# Substitutions in a nanobody directed at ribosomal protein bL21

Target, bacterial large ribosomal subunit protein bL21: MYAVIESGGKQHRVVEGETLKLEKIDVPTGGSIEFDRVLLIGGDSVKIGTPLVAGGKVTAEVVAHGRHGKIKIVKFNRRKHYRRETGHRQWYTEVKITGITA

Starting nanobody (VHH), numbered sequentially along the chain: QVQLQESGGGLVQPGGSLRLSCAASGSISSIFMMGWYRQTPGNQRELVATILDDGRTVYADSLKGRFTISRENAENTVYLQMNSLKPEDTAIYYCKYLDEKDRTYLEDYWGQGTQVTVSS

All structures and binding effects described here were predicted by computation, and none was measured.

## CDR3 and CDR2 along the target strands

The binder with Leu106→Glu was a far weaker predicted hit than the starting design, which served as the initial baseline. In CDR3, Leu106 had rested against target Val4 and Arg13 and paired its backbone with that of Gln11. The candidate could not be placed reliably, plausibly because a carboxylate is costly to bury beside valine.

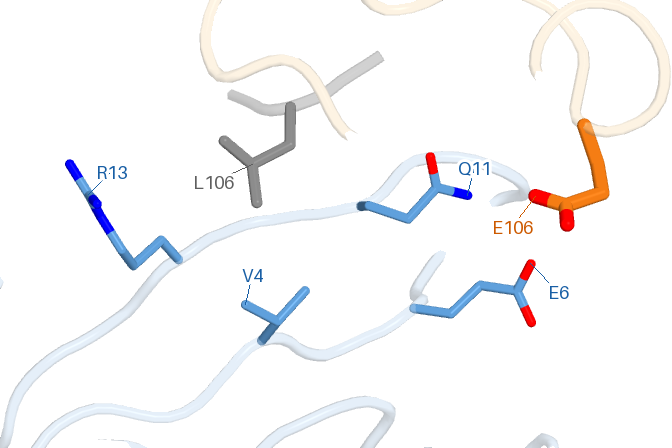
Leu106→Glu overlaid on the earlier pose, with the old side chain gray, the new one orange, and target Val4, Glu6, Gln11 and Arg13 blue. In every panel, a dashed line is a polar contact in that particular model; the text follows the consensus of the predictions, so the two can differ.

The candidate with Met33→Leu and Arg56→Glu was predicted to underperform the baseline. Met33 in CDR1 had only grazed target Leu40, whereas Arg56 in CDR2 had lain against Val46 and hydrogen-bonded to the target backbone at Gly43 and Asp44. No dependable pose emerged. Glutamate cannot donate such bonds and might repel Asp44, although the two substitutions were not separated.

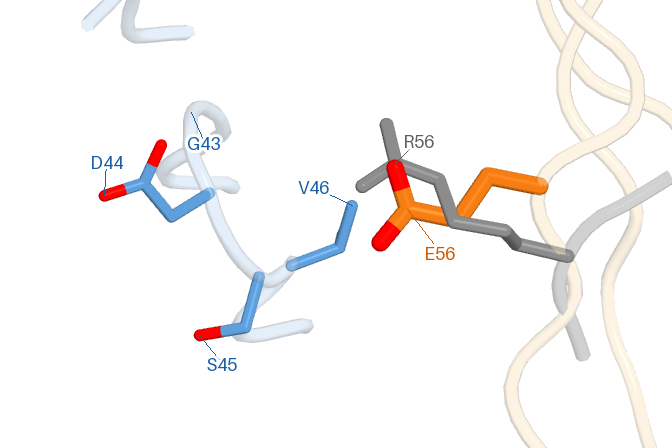
Arg56→Glu beside target Gly43, Asp44, Ser45 and Val46.

The Leu106→Pro change severely hurt predicted binding and left the binder's placement uncertain. Proline lacks an amide hydrogen and restricts the backbone, so it probably could not reproduce the pairing that leucine made with target Gln11.

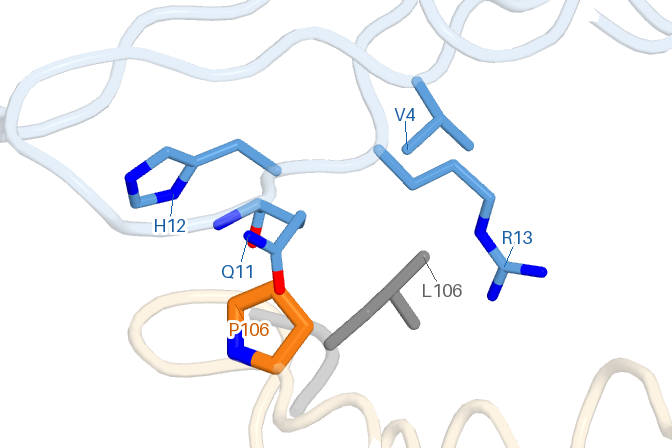
Leu106→Pro overlaid on the earlier pose, with target Val4, Gln11, His12 and Arg13.

With Glu107→Gln, the modelled hold on the target tightened, and this candidate became the baseline. The CDR3 residue made only marginal contact with target Gln11 in either form, while binder Phe32 gained packing against Val4. Removing a charge at the edge of the interface may have helped, but the local contacts did not explain the gain.

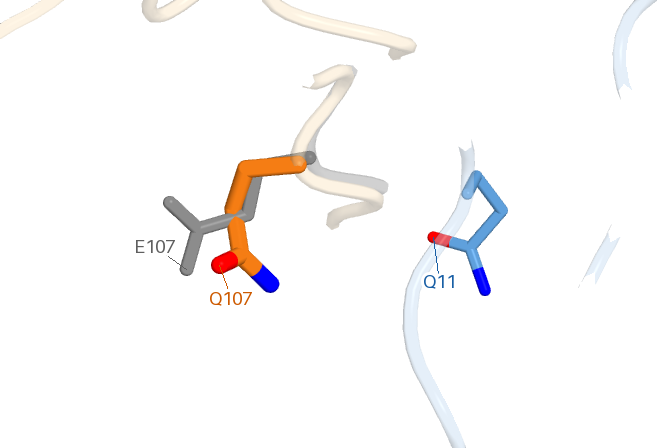
Glu107→Gln next to target Gln11.

The binder with Asp102→Ser was a stronger predicted hit than the baseline and was carried forward. Aspartate had made no consistent target contact, and serine just brushed Arg13. Elsewhere, binder Thr104 gained a backbone hydrogen bond to target His12, while binder Phe32 lost packing against Arg13. The benefit may have been indirect, through the conformation of CDR3.

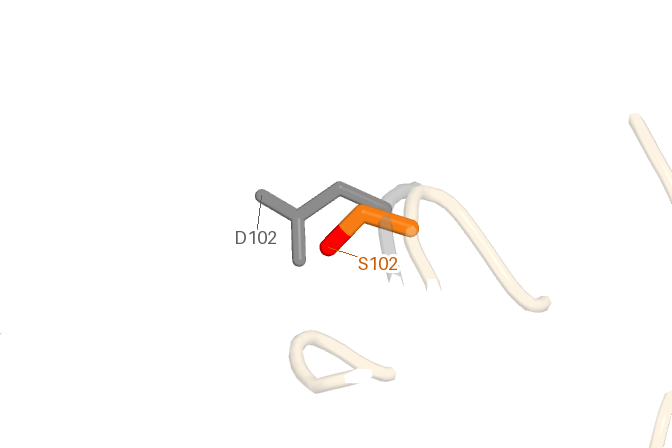
Asp102→Ser, with no target residue near enough to be drawn.

The candidate with Leu52→Tyr fell far short of the baseline in predicted binding. Leu52 in CDR2 had made a nonpolar contact with target Val46, and tyrosine yielded no reliable arrangement of the complex. Its larger, rigid ring was perhaps a poor fit against this aliphatic stretch of strand.

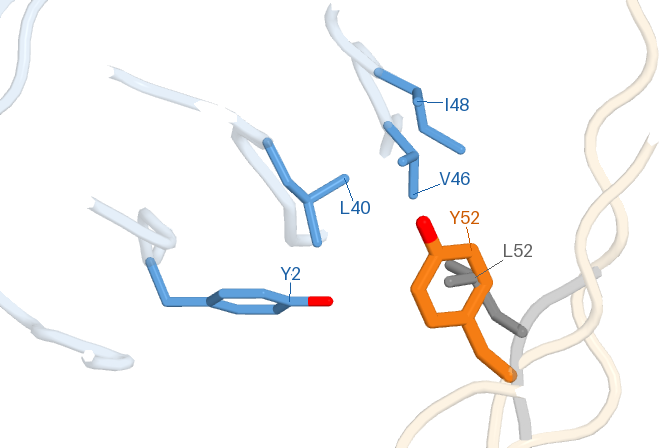
Leu52→Tyr among target Tyr2, Leu40, Val46 and Ile48.

## CDR3 and CDR1 around target Gln11 and Arg13

Together, Thr104→Asp and Asp108→Gln hurt predicted binding. Both CDR3 positions kept their backbone hydrogen bonds, 104 to target His12 and Arg13 and 108 to Gln11, against which it also still packed. However, Asp104 brought a negative charge close to target Glu18. Repulsion was a plausible cause, though a cost from Gln108 could not be excluded.

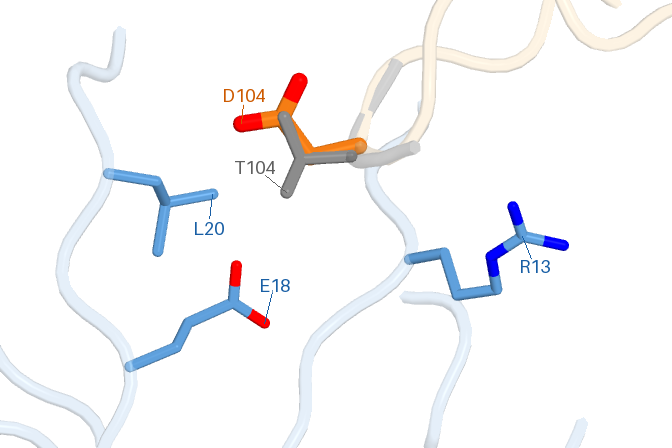
Thr104→Asp near target Arg13, Glu18 and Leu20.

With Phe32→Leu, the computed hold on the target loosened markedly. In CDR1, phenylalanine had spanned target Tyr2 and Leu40, whereas leucine reached only Tyr2. Binder Arg103 also lost its backbone hydrogen bond to target Arg13. Hydrophobicity alone seemed insufficient here without the breadth of the aromatic ring.

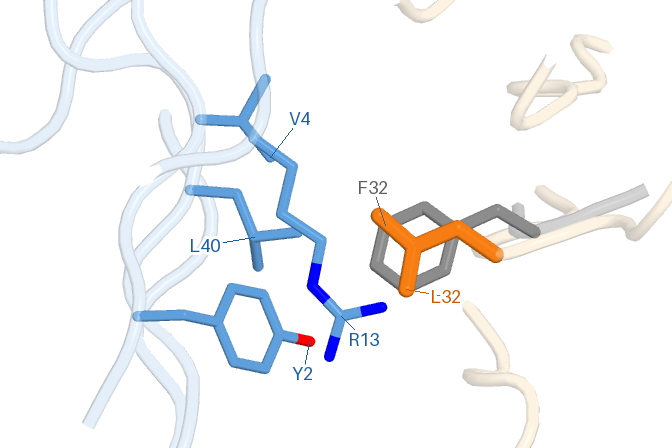
Phe32→Leu with target Tyr2, Val4, Arg13 and Leu40.

The binder with Thr104→Ser was a much weaker predicted hit than the baseline. Serine retained the backbone pairing with target Arg13 but lost the bond to His12, and binder Arg103 lost its backbone bond to Arg13. Since serine lacks only a methyl group, some side-chain bulk may have helped seat this part of CDR3.

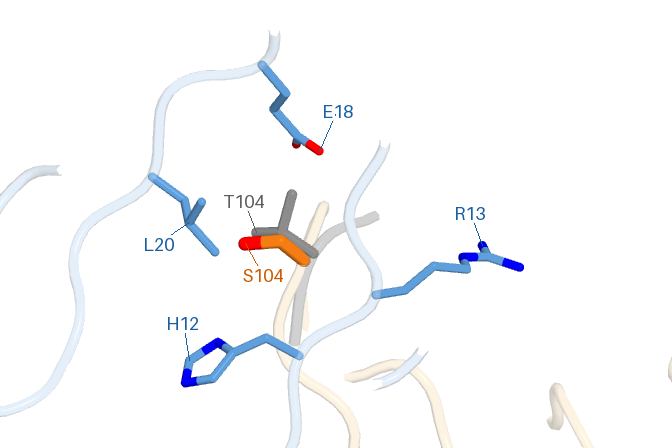
Thr104→Ser with target His12, Arg13, Glu18 and Leu20.

The candidate with Gln107→Met was predicted to underperform the baseline. Methionine, like glutamine, only skimmed target Gln11, but the neighbouring binder Leu106 no longer packed against Arg13. Given the earlier result with glutamate, this peripheral position appeared to prefer a neutral polar side chain to an acidic or nonpolar one.

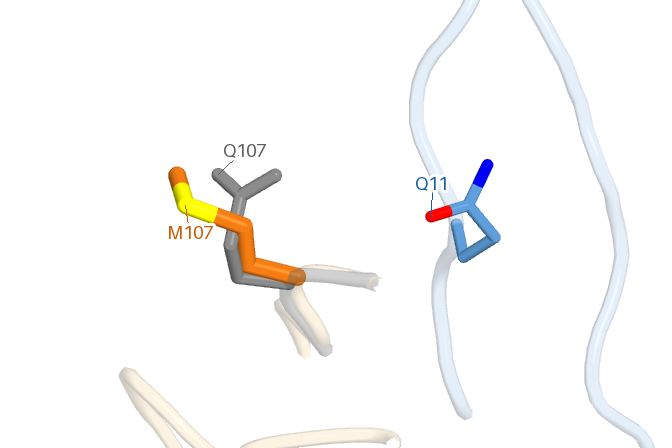
Gln107→Met beside target Gln11.

The Glu100→Phe change helped predicted binding and entered the baseline. In CDR3, a salt bridge to target Arg13 gave way to packing against the same arginine, which binder Phe32 now also contacted. Binder Arg103 gained packing against target Glu18 and a hydrogen bond to the Thr19 backbone, while giving up its backbone bond to Arg13. Binder Leu47 lost contact with target Thr50, and binder Arg56 lost its bond to target Asp44. An aromatic face can lie favourably against arginine, and may have been worth more than a salt bridge competing with water.

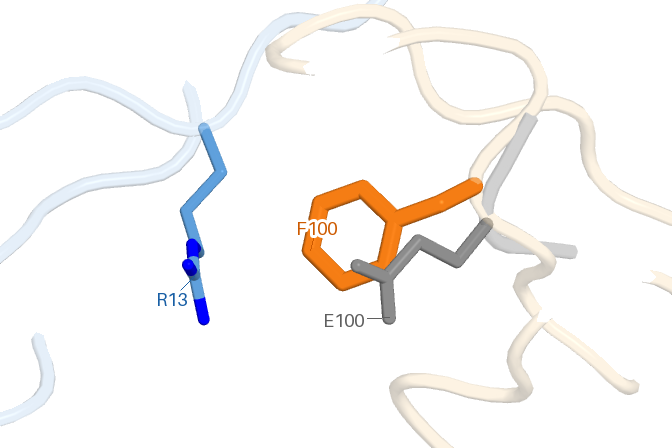
Glu100→Phe alongside target Arg13.

With Thr104→His, the predicted hold was essentially unchanged, and the baseline kept threonine. Histidine preserved the backbone pairing with target Arg13 and the contact with Leu20, packed against Glu18, and added hydrogen bonds to Glu18 and the Arg13 backbone. Binder Arg103, however, lost its Glu18 packing and its bond to target Thr19, so gains and losses may have cancelled.

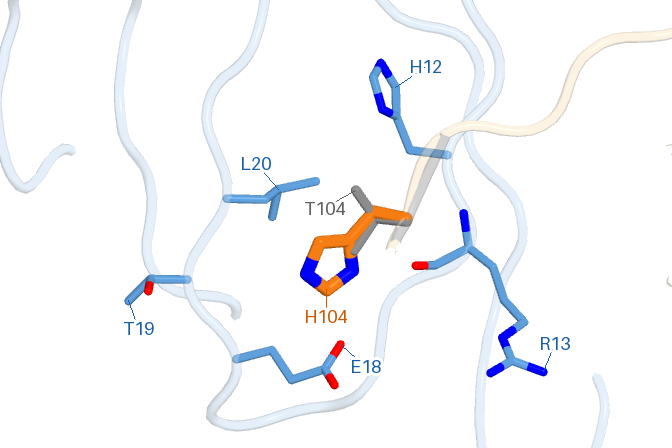
Thr104→His among target His12, Arg13, Glu18, Thr19 and Leu20.

The binder with Met33→Leu and Leu98→Gln was a stronger predicted hit than the baseline, and both substitutions were retained. Position 33 remained in slight contact with target Leu40. In CDR3, Leu98 had scarcely reached target Gln11, whereas Gln98 hydrogen-bonded to it, and binder Asp108 gained a bond to it too. This suggested a better polar environment for Gln11, although neither substitution was tested alone.

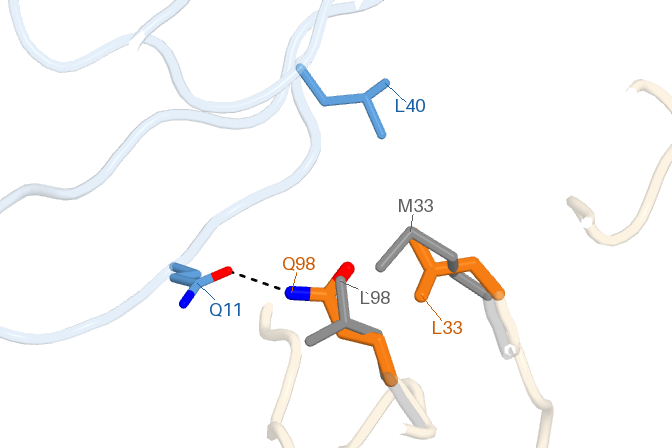
Leu98→Gln and Met33→Leu with target Gln11 and Leu40.

The candidate with Phe32→Pro underperformed the baseline by a wide predicted margin. By this stage Phe32 touched target Tyr2, Val4, Arg13 and Leu40, and with proline the complex had no well-defined pose. Proline was probably too small to cover that patch and may also have distorted CDR1.

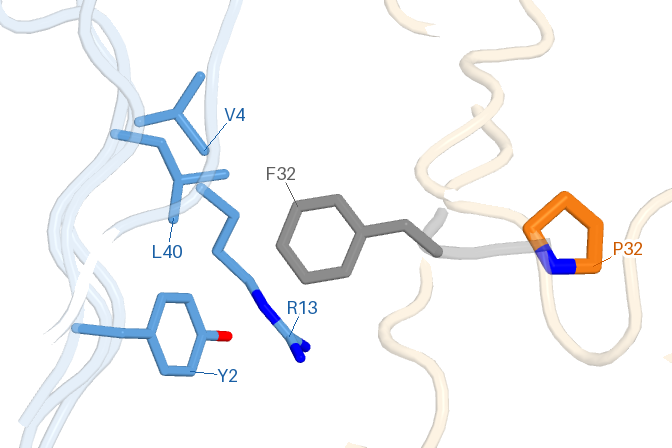
Phe32→Pro overlaid on the earlier pose, with target Tyr2, Val4, Arg13 and Leu40.

The Phe100→Glu reversion greatly hurt predicted binding. It restored the salt bridge to target Arg13 and the contacts that binder Leu47, Arg56 and Arg103 had given up. In exchange, binder Phe32 lost target Val4, and Arg103 lost its Glu18 packing and Thr19 bond. The ring again appeared to support a better surrounding arrangement than the complementary charge did.

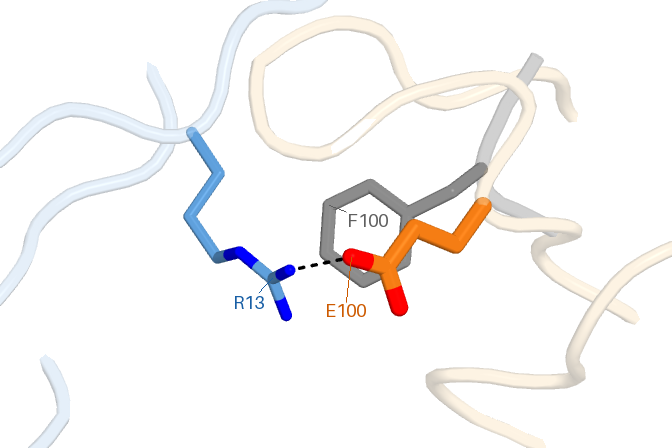
Phe100→Glu alongside target Arg13.

## The CDR2 patch and the CDR3 contacts

With Thr50→Asn and Val58→Ile in CDR2, the modelled hold loosened. Both positions still lay against target Ile48, and position 58 also against Val46. Farther away, binder Tyr105 gained contact with target His12, and binder Phe32 lost Leu40. A more polar or bulkier residue may have fitted this nonpolar patch less well, but the contacts did not identify which substitution was responsible.

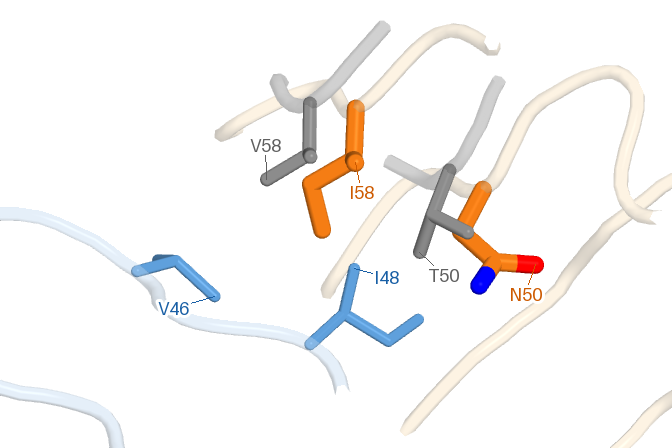
Val58→Ile and Thr50→Asn with target Val46 and Ile48.

The binder with Gln98→Thr was a far weaker predicted hit than the baseline. The hydrogen bond to target Gln11 disappeared, and threonine found no stable contact. The binder also shifted on the target, and its Arg103 stopped packing against Glu18. Polarity apparently needed to be combined with the reach of glutamine.

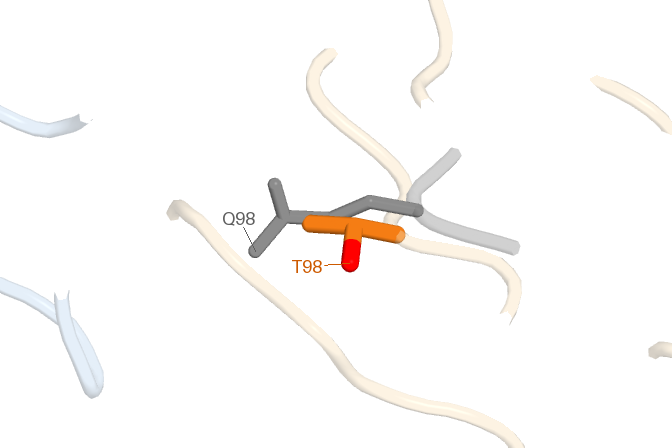
Gln98→Thr with the previous binder overlaid on the new pose and no target residue near enough to be drawn.

The candidate with Leu106→Phe was predicted to bind far less well than the baseline. Leucine had sat against target Val4 and Gln11 while pairing with the Gln11 backbone, and no trustworthy pose was found with phenylalanine. Taken with glutamate and proline, this suggested a site selective for shape as well as nonpolar character.

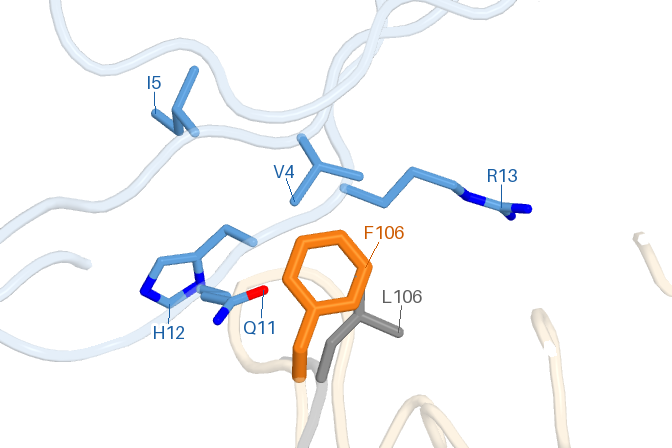
Leu106→Phe overlaid on the earlier pose, with target Val4, Ile5, Gln11, His12 and Arg13.

The combination of Asp53→Ser and Thr104→Leu sharply hurt predicted binding and left the pose unresolved. Asp53 in CDR2 had lightly touched target Arg13, while Thr104 had paired with the Arg13 backbone and rested on Leu20. Leucine lacks the polar group shared by threonine and histidine, which might matter near target Glu18, but either substitution could have caused the loss.

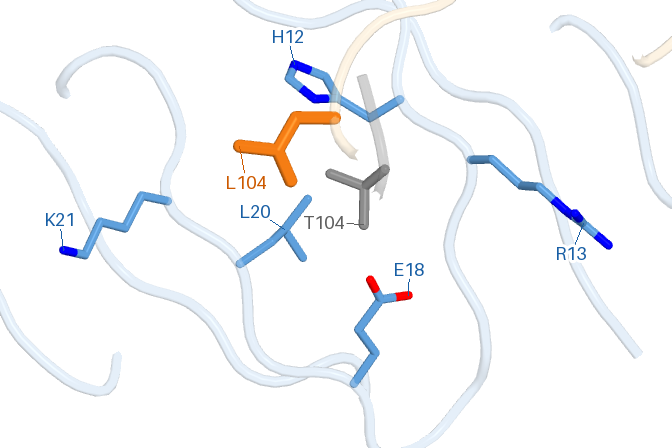
Thr104→Leu with target His12, Arg13, Glu18, Leu20 and Lys21.

## The interface as a whole

The best design overall carried Met33→Leu, Leu98→Gln, Glu100→Phe, Asp102→Ser and Glu107→Gln. It was predicted to bind far better than the starting nanobody, and its interface was modelled with confidence.

Final sequence: QVQLQESGGGLVQPGGSLRLSCAASGSISSIFLMGWYRQTPGNQRELVATILDDGRTVYADSLKGRFTISRENAENTVYLQMNSLKPEDTAIYYCKYQDFKSRTYLQDYWGQGTQVTVSS

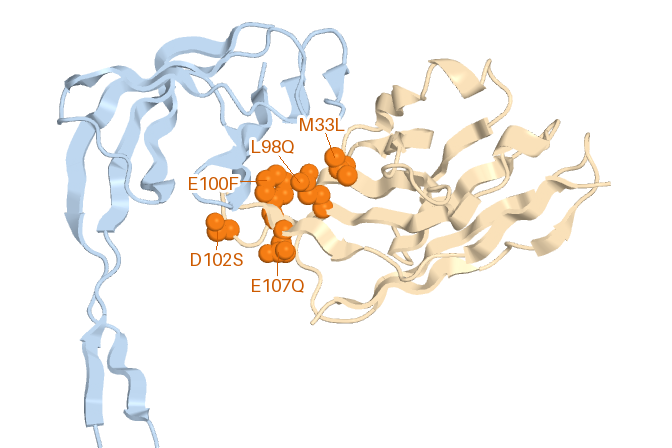
The final complex, with the target pale blue, the binder pale orange, and side chains that differ from the start as orange spheres.

The predictions favoured a binder that paired its CDR3 backbone with target Gln11 and Arg13, using leucine at 106 and a polar residue with some bulk, threonine or histidine, at 104. They favoured aromatic rings at 32, across target Tyr2, Val4 and Leu40, and at 100, against Arg13. Binder Gln98 and Asp108 supplied hydrogen bonds to Gln11, Arg103 formed a salt bridge with target Glu18, and Tyr105 lay against Lys10. Neutral polar residues were preferred at binder positions 102 and 107. Binder Leu47, Thr50, Leu52 and Val58 covered target Val46 and Ile48, with binder Arg56 bonding to the adjacent loop.

The predictions argued against proline or a smaller side chain at binder position 32, glutamate, proline or phenylalanine at 106, tyrosine at 52, threonine at 98 and serine at 104. Acidic residues were disfavoured at 100, even with a salt bridge available, and, less certainly, at 56 and 104, near the target's own carboxylates.